The starting design is a 75-residue minibinder with two main helices, and the model finds no convincing way to seat it on its target, a DUF2007 domain-containing protein from Myxococcia.

The target sequence, which may be one domain of that protein: MPLCPNCRYEFENSVKTCPECKVDLVERLDDAAPTDEDFVEIYAVGTRLEADVVRGILEEEKLEVLVRDTRVFPVLPDWRAEFVIAVPVAKEAAAKKLLEDARADGALGSEGKFLR

The starting binder: QLKKESESVDELIRRFRKRVAKYYMLFLKLRDSRRNNGGDHDDDDDEDEDRRAKKYFQNLIRYFFKRLLKRLRKQ

Folding the sequences together gives this model.
Amino acid sequence: MPLCPNCRYEFENSVKTCPECKVDLVERLDDAAPTDEDFVEIYAVGTRLEADVVRGILEEEKLEVLVRDTRVFPVLPDWRAEFVIAVPVAKEAAAKKLLEDARADGALGSEGKFLR
Amino acid sequence: QLKKESESVDELIRRFRKRVAKYYMLFLKLRDSRRNNGGDHDDDDDEDEDRRAKKYFQNLIRYFFKRLLKRLRKQ
């Protein structure tokens, strides 16, 4: 999955440039995260800004987080945006609890949803 | 041997300030995105959306402030 070196979002292979940061996507960052851990998608939001919030909540507790923009053509008008948040399988339960608590505190928007 | 990094109070506060600034930018972007929807809008609808966005921003700040306090107590 190509990713933006500025915002660290992952994109579909059809995307060459980050639509928000306007920089070319890269295949990986220089940070060494040598793991073969599987990630599971746990939460979806409709705006990039909400996705940044979810990532911040999880990263505050030192969880690894991937955020994916699932739009195939983000430069064309597409009013159905979906951003998916994934965490390591081993951290799924902890991440879901963190997001449930944050939602109860009102820190997450009402439009986000758990993917299971 | 677990490496538990002890963060100074200054580092905790600096990180909190960075998050506040980021989420204020988030609030502004949500506000601007509503104004870019186009079409003829009632100004009252915009005010209701602004009120919701402000409440969301306030809740975010409260959440991260509670987390900051929790970490400061652990110090």
């Amino acid at each position: 999955m190509p990713l933006c070196p500025n915002c660290r979002y992952e994109f579909e292979n059809s995307v060459k440039t980050c639509p928000e940061c306007k920089v070319d996507l890269v295949e990986r960052l220089d940070d060494a995260a040598p793991t073969d851990e599987d990630f599971v998608e746990i939460y979806a939001v409709g705006t990039r800004l909400e996705a940044d919030v979810v990532r911040g909540i999880l990263e505050e507790e030192k969880l690894e987080v991937l955020v994916r923009d699932t739009r195939v053509f983000p430069v064309l008008p597409d009013w159905r945006a979906e951003f998916v948040i994934a965490v390591p399988v081993a951290k799924e339960a902890a991440a879901k609890k963190l997001l449930e608590d944050a939602r109860a505190d009102g820190a997450l928007g009402s439009e986000g949803k758990f993917l299971r | 041997q677990l490496k538990k990094e002890s963060e100074s109070v200054d580092e905790l506060i600096r990180r909190f300030r960075k998050r506040v600034a980021k989420y204020y930018m988030l609030f502004l972007k949500l506000r601007d995105s509503r104004r870019n929807n186009g079409g003829d809008h009632d100004d009252d609808d915009d005010e209701d959306e602004d009120r919701r966005a402000k409440k969301y921003f306030q809740n975010l700040i409260r959440y991260f402030f509670k987390r900051l306090l929790k970490r400061l107590r652990k110090q």

All structures and binding effects here are computed rather than measured, so they may be mistaken. Each design makes one or two replacements in the parent sequence, meaning the best binder so far, and is compared with it.

## Design 1: Arg14Leu and Leu30His

Q: Neither Arg14 nor Leu30, on the binder's first helix, has a definite target partner. What happens with Arg14Leu and Leu30His together?

A: The design is superior by the score and becomes the parent sequence. His30 rests against target Leu49, while Leu14 makes no consistent contact. The histidine may help seat the helix, but this comparison cannot separate the two replacements.

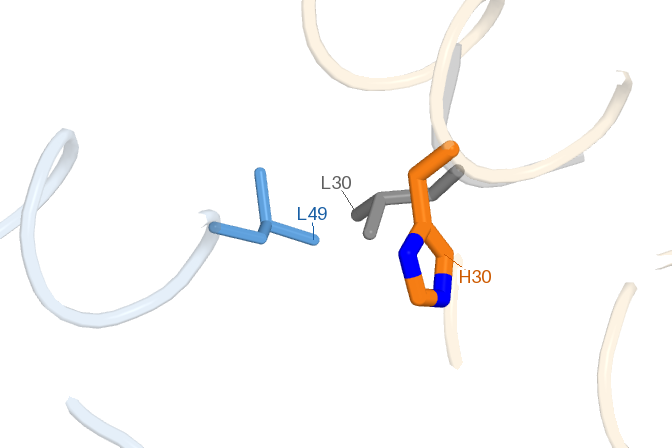
Leu30His beside target Leu49, with the old binder laid onto the new pose, the old side chain gray, the new one orange and the target blue. These views use one predicted model apiece and draw its polar contacts as dashes; the description keeps to bonds found in a majority of the models.

## Design 2: Lys18Arg

Q: Binder Lys18, on the first helix, has no regular contact with the target. Does Lys18Arg matter?

A: It is expected to hurt. The binder loses its defined placement even though the positive charge is preserved, and the contacts do not explain why.

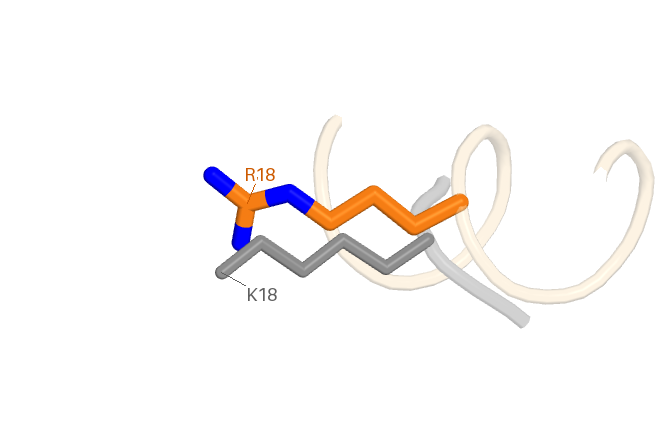
Lys18Arg, with no target residue near enough to draw.

## Design 3: Tyr56Phe

Q: Tyr56, on the binder's second helix, lies against target Val53, Ala107 and Leu108. What if Tyr56Phe removes its hydroxyl?

A: The modelled interaction gets weaker, and the pose becomes uncertain. A polar tip may suit this spot, though no hydrogen bond to the target is seen to support that idea.

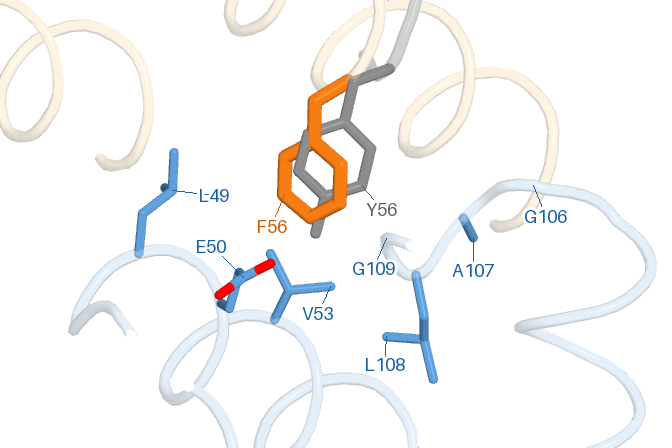
Tyr56Phe among target residues including Val53, Ala107 and Leu108.

## Design 4: Asp50Glu

Q: Asp50Glu lengthens an acidic side chain on the binder's second helix that has no lasting target contact. What does one more carbon do?

A: By the model, this design is far less likely to bind. No reliable pose emerges, and there is no lost Asp50 contact to account for it.

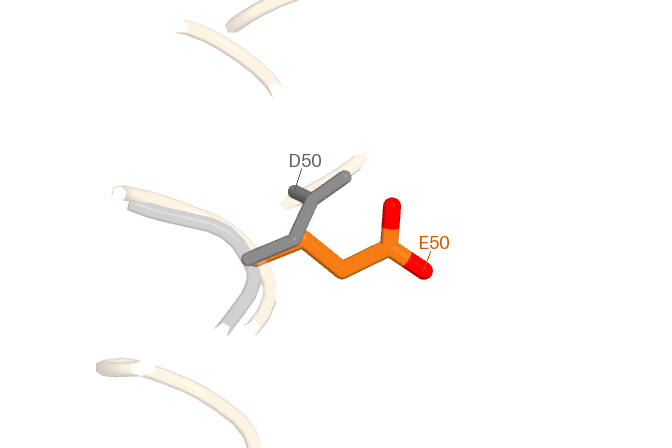
Asp50Glu laid onto the parent's pose, with no target residue within drawing range.

## Design 5: Glu7Val and Lys66Phe

Q: Binder Glu7 sits in a loop with no fixed target partner, while Lys66 on the second helix forms a salt bridge with target Asp105. How do Glu7Val and Lys66Phe fare?

A: The pair is far inferior by the score, and the binder's position is unresolved. Phenylalanine cannot pair with aspartate's charge, which is a plausible cause, but the loop replacement could also contribute.

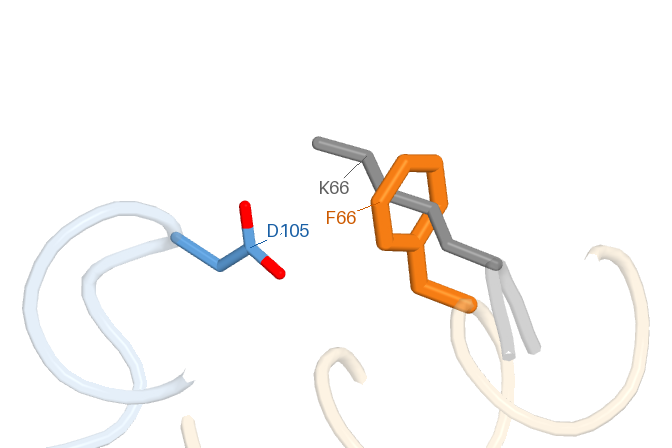
Lys66Phe next to target Asp105.

## Design 6: Tyr23Leu

Q: On the binder's first helix, Tyr23 hydrogen-bonds to the backbone of target Asp52 and touches target Val53. What comes of Tyr23Leu?

A: Binding becomes less likely, by the model, with no clear pose. Leucine has neither the flat ring nor the hydroxyl, and this design alone cannot tell which loss matters.

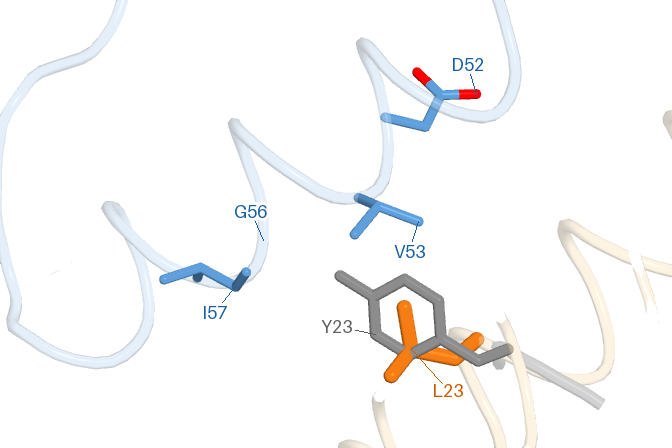
Tyr23Leu with target Asp52, Val53, Gly56 and Ile57.

## Design 7: Leu26Phe

Q: Binder Leu26, a helical turn further along, nestles against target Leu49 and Asp52. What is the effect of the larger side chain in Leu26Phe?

A: It is expected to hurt badly. The model can no longer place the binder with confidence, perhaps because a rigid ring fits poorly where the helix meets the target.

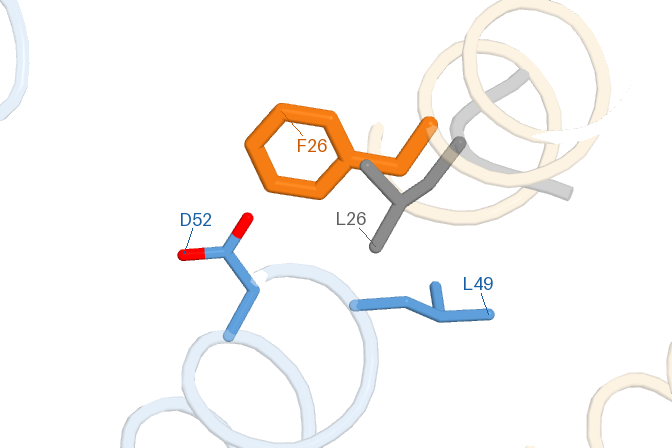
Leu26Phe beside target Leu49 and Asp52.

## Design 8: Tyr23Phe

Q: Binder Tyr23 still touches target Val53 and hydrogen-bonds to the target's Asp52 backbone. What if Tyr23Phe keeps the ring and removes the hydroxyl?

A: The modelled interaction gets stronger, making this the new parent sequence. Phe23 meets target Val53 and Gly56. Elsewhere, binder Arg15 comes up against target Glu60, adding a salt bridge and a hydrogen bond to its backbone. Taken with Tyr23Leu, this suggests that the ring is the useful part on this nonpolar patch, and that dropping the hydroxyl lets the helix settle more favorably.

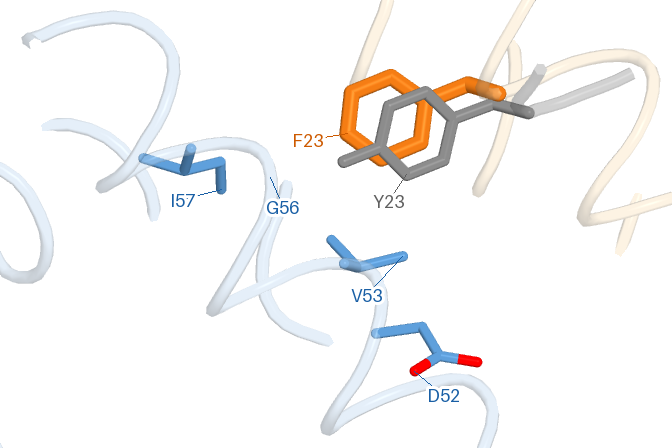
Tyr23Phe with target Asp52, Val53, Gly56 and Ile57.

## Design 9: Lys18Arg with Phe23

Q: Binder Lys18 still has no steady partner on the target. How does Lys18Arg do in the new parent sequence?

A: It is far inferior by the score. Arg18 finds no partner either. Binder Phe27 loses contact with target Leu49 and Val53, and binder Arg15 moves away from the like charge of target Lys62. The lost packing may be the cost, but its link to position 18 is unclear.

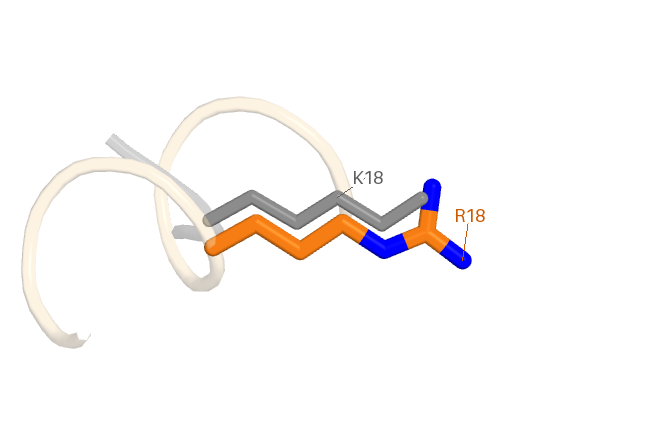
Lys18Arg, with no target residue close enough to appear.

## Design 10: Leu60Tyr

Q: Leu60, on the binder's second helix, sits against the target's nonpolar Val53, Ile57 and Ala107. What does Leu60Tyr do there?

A: The modelled interaction gets much weaker, leaving no dependable pose. Tyrosine is probably too bulky for the space, or its hydroxyl too polar for these neighbors.

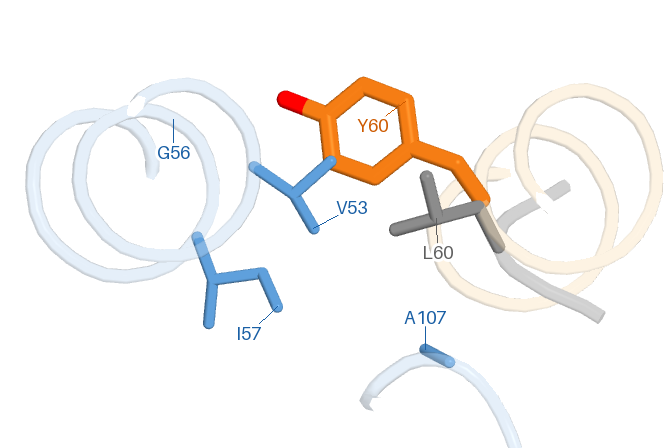
Leu60Tyr among target Val53, Gly56, Ile57 and Ala107.

## Design 11: Tyr63Gln

Q: Binder Tyr63, on the same helix, reaches target Ile57, Asp101, Ala102, Asp105 and Ala107. How does Tyr63Gln compare?

A: The model makes binding far less likely and cannot settle on a placement. A slim, flexible amide presumably cannot cover the surface that the aromatic ring spans.

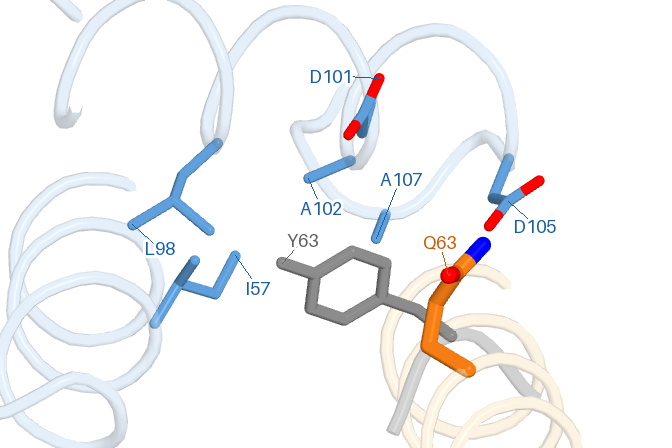
Tyr63Gln laid onto the parent's pose, near target Ile57, Asp101, Ala102, Asp105 and Ala107.

## Design 12: Arg19Asn and Tyr56Ile

Q: Arg19, on the binder's first helix, touches target Gly56 and forms a salt bridge with target Glu60. Binder Tyr56 now contacts target Leu49, Glu50, Val53 and Ala107 through Gly109. What follows from Arg19Asn plus Tyr56Ile?

A: The design is about level by the score, so the parent sequence stays. Asn19 touches and hydrogen-bonds to target Glu60, while Ile56 only grazes target Ala107. Binder Arg15 and Tyr63 also lose some packing. The contacts do not explain why so much loss costs so little, though one replacement might offset the other.

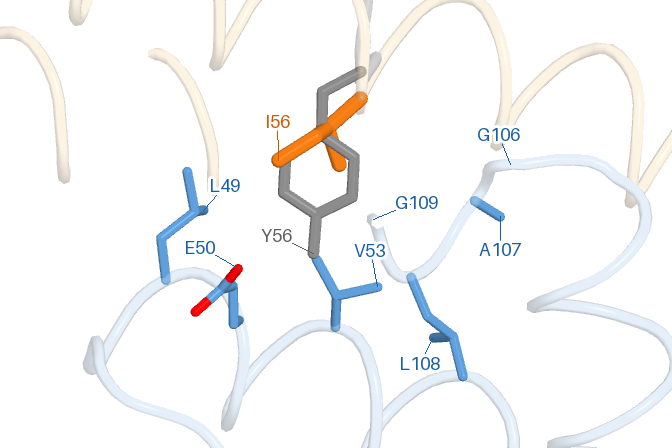
Tyr56Ile with target Leu49, Glu50, Val53 and Gly106 through Gly109.

## Design 13: Arg15Tyr and Arg71Thr

Q: Binder Arg15 holds target Glu60 through a salt bridge and a backbone hydrogen bond, but lies near the target's positive Lys62. Arg71, on the binder's second helix, pairs with target Glu61. What about Arg15Tyr with Arg71Thr?

A: Together they are expected to hurt greatly, and the pose becomes unreliable. Removing two positive charges facing an acidic patch is the likely reason, although neither replacement can be singled out.

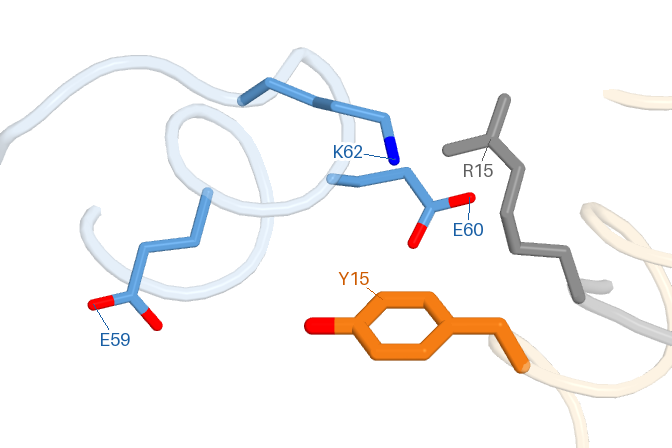
Arg15Tyr laid onto the parent's pose, beside target Glu59, Glu60 and Lys62.

## Design 14: Lys29Asn

Q: Lys29, on the binder's first helix, makes a salt bridge with Glu20 in a target loop. How does Lys29Asn turn out?

A: It is inferior by the score. Asn29 has no stable target contact, binder Leu26 parts from target Leu49, and binder Phe27 from target Val53. The long, charged lysine may tether this end of the helix in a way that a short, neutral asparagine cannot.

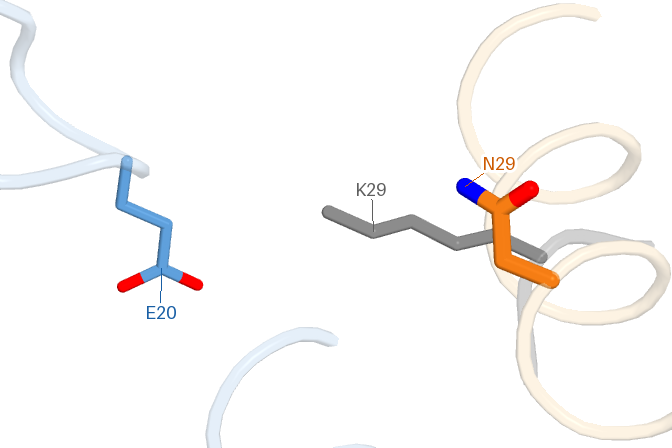
Lys29Asn near target Glu20.

## Design 15: Leu26His and Tyr63Ser

Q: Binder Leu26 contacts target Leu49 and Asp52, while binder Tyr63 covers the patch around target Ile57, Ala102 and Ala107. What happens with Leu26His and Tyr63Ser?

A: The modelled interaction weakens sharply, and no clear arrangement remains. Both replacements put more polar side chains at packing sites, and serine is also much smaller than tyrosine. Either or both could be responsible.

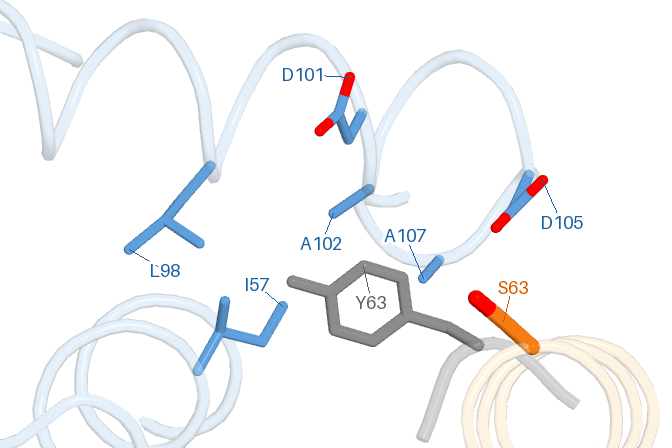
Tyr63Ser laid onto the parent's pose, among target residues including Ile57, Ala102 and Ala107.

## Design 16: His30Leu

Q: Binder His30 leans on target Leu49. What if His30Leu restores the original hydrophobic residue?

A: The design is much less likely to bind, by the model, and loses its defined pose. This isolates position 30 and suggests that histidine contributes to the gain in design 1. Despite the nonpolar neighbor, a polar side chain seems to suit this spot.

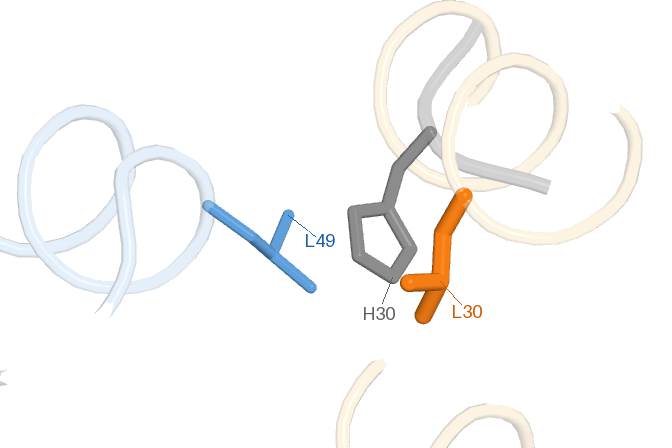
His30Leu beside target Leu49.

## Design 17: Leu60Ile

Q: Binder Leu60 touches target Val53, Ile57 and Ala107. Leu60Ile keeps its size but moves the branch nearer the backbone. Does that make a difference?

A: It is expected to help, and this design becomes the parent sequence. Ile60 touches only target Val53. Binder Phe23 trades target Gly56 for Leu49 and Asp52, binder Arg15 keeps just its salt bridge to target Glu60, and binder Lys22 approaches the like charge of target Arg48. Isoleucine's shape may let the helices seat better, but these mixed changes offer no simple explanation.

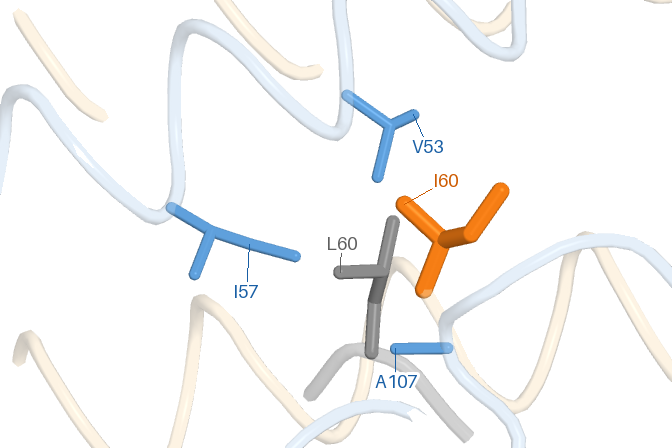
Leu60Ile with target Val53, Ile57 and Ala107.

## Design 18: Tyr56Leu

Q: Binder Tyr56 spans target Leu49, Glu50 and the loop from Ala107 to Gly109. What is the result of Tyr56Leu?

A: By the score, it is inferior. Leu56 reaches only target Ala107 and Leu108, and the pose shifts. Binder Lys22 gains a salt bridge to target Glu60 as binder Arg15 loses its own, and first-helix packing rearranges around target Val53 and Gly56. Tyrosine's reach may help hold this orientation, although design 12 shows that a smaller residue can be tolerated in another context.

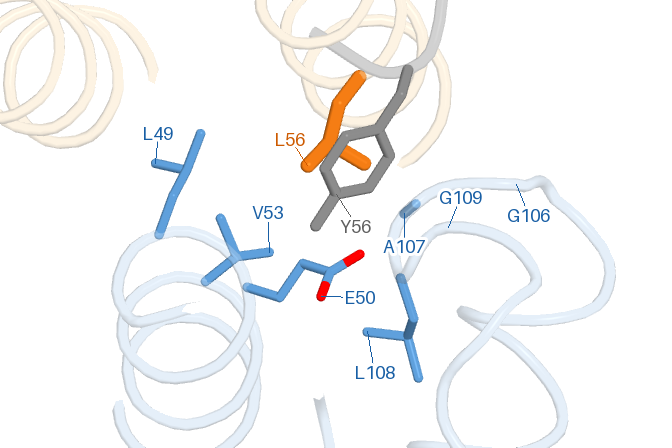
Tyr56Leu with target Leu49, Glu50, Val53 and Gly106 through Gly109.

## Design 19: His30Gln

Q: Binder His30 now lies against target Thr47. How does His30Gln fare?

A: The modelled interaction is essentially unchanged, and the parent sequence keeps histidine. Gln30 also touches target Thr47, while binder Arg71 moves away from the like charge of target Lys62. Glutamine's similar reach and polarity probably let it stand in where leucine cannot.

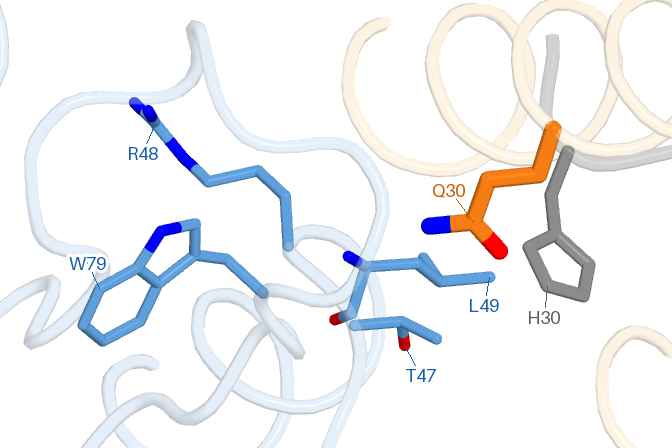
His30Gln near target Thr47, Arg48, Leu49 and Trp79.

## The final design

The best overall is design 17, which carries Arg14Leu, Tyr23Phe, Leu30His and Leu60Ile. It is far superior to the start by the score, and its interface is predicted with confidence.

Its sequence: QLKKESESVDELILRFRKRVAKFYMLFLKHRDSRRNNGGDHDDDDDEDEDRRAKKYFQNIIRYFFKRLLKRLRKQ

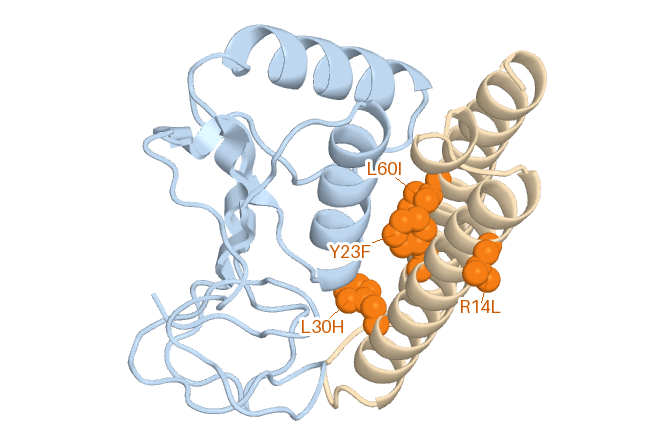
The whole final complex, with the target pale blue, the binder pale orange and the side chains that differ from the start as orange spheres.

## What this target wants

The predictions favor a closely fitted nonpolar core over target Leu49, Val53, Ile57 and Ala107. On the binder, that means phenylalanine at 23, leucine at 26, isoleucine at 60 and tyrosine at 63, with Phe64 alongside. Binder Tyr56 and Asn59 engage the target loop from Gly106 to Gly109, though Asn59, like Phe64, is never varied. At binder position 30, beside target Thr47, polar histidine and glutamine do about equally well.

Around that core, the predictions favor long, positive side chains facing the target's acids. Binder Arg15, Arg19 and Arg71 pair with target Glu60, binder Arg67 with target Glu61, binder Lys22 with target Asp52, and binder Lys29 with target Glu20. Only Lys29 is tested alone, and Arg19 appears replaceable in at least one combination.

The binder replacements to avoid, by the model, are bulky rings at 26 or 60, loss of the ring at 23 or 63, leucine at 30, phenylalanine or leucine at 56, and most of the tested removals of a salt bridge. Even Lys18Arg and Asp50Glu are disfavored, at positions with no steady target contact. Overall, the predictions favor side chains matched in shape to the target's nonpolar patch, with positive charges along its acidic rim.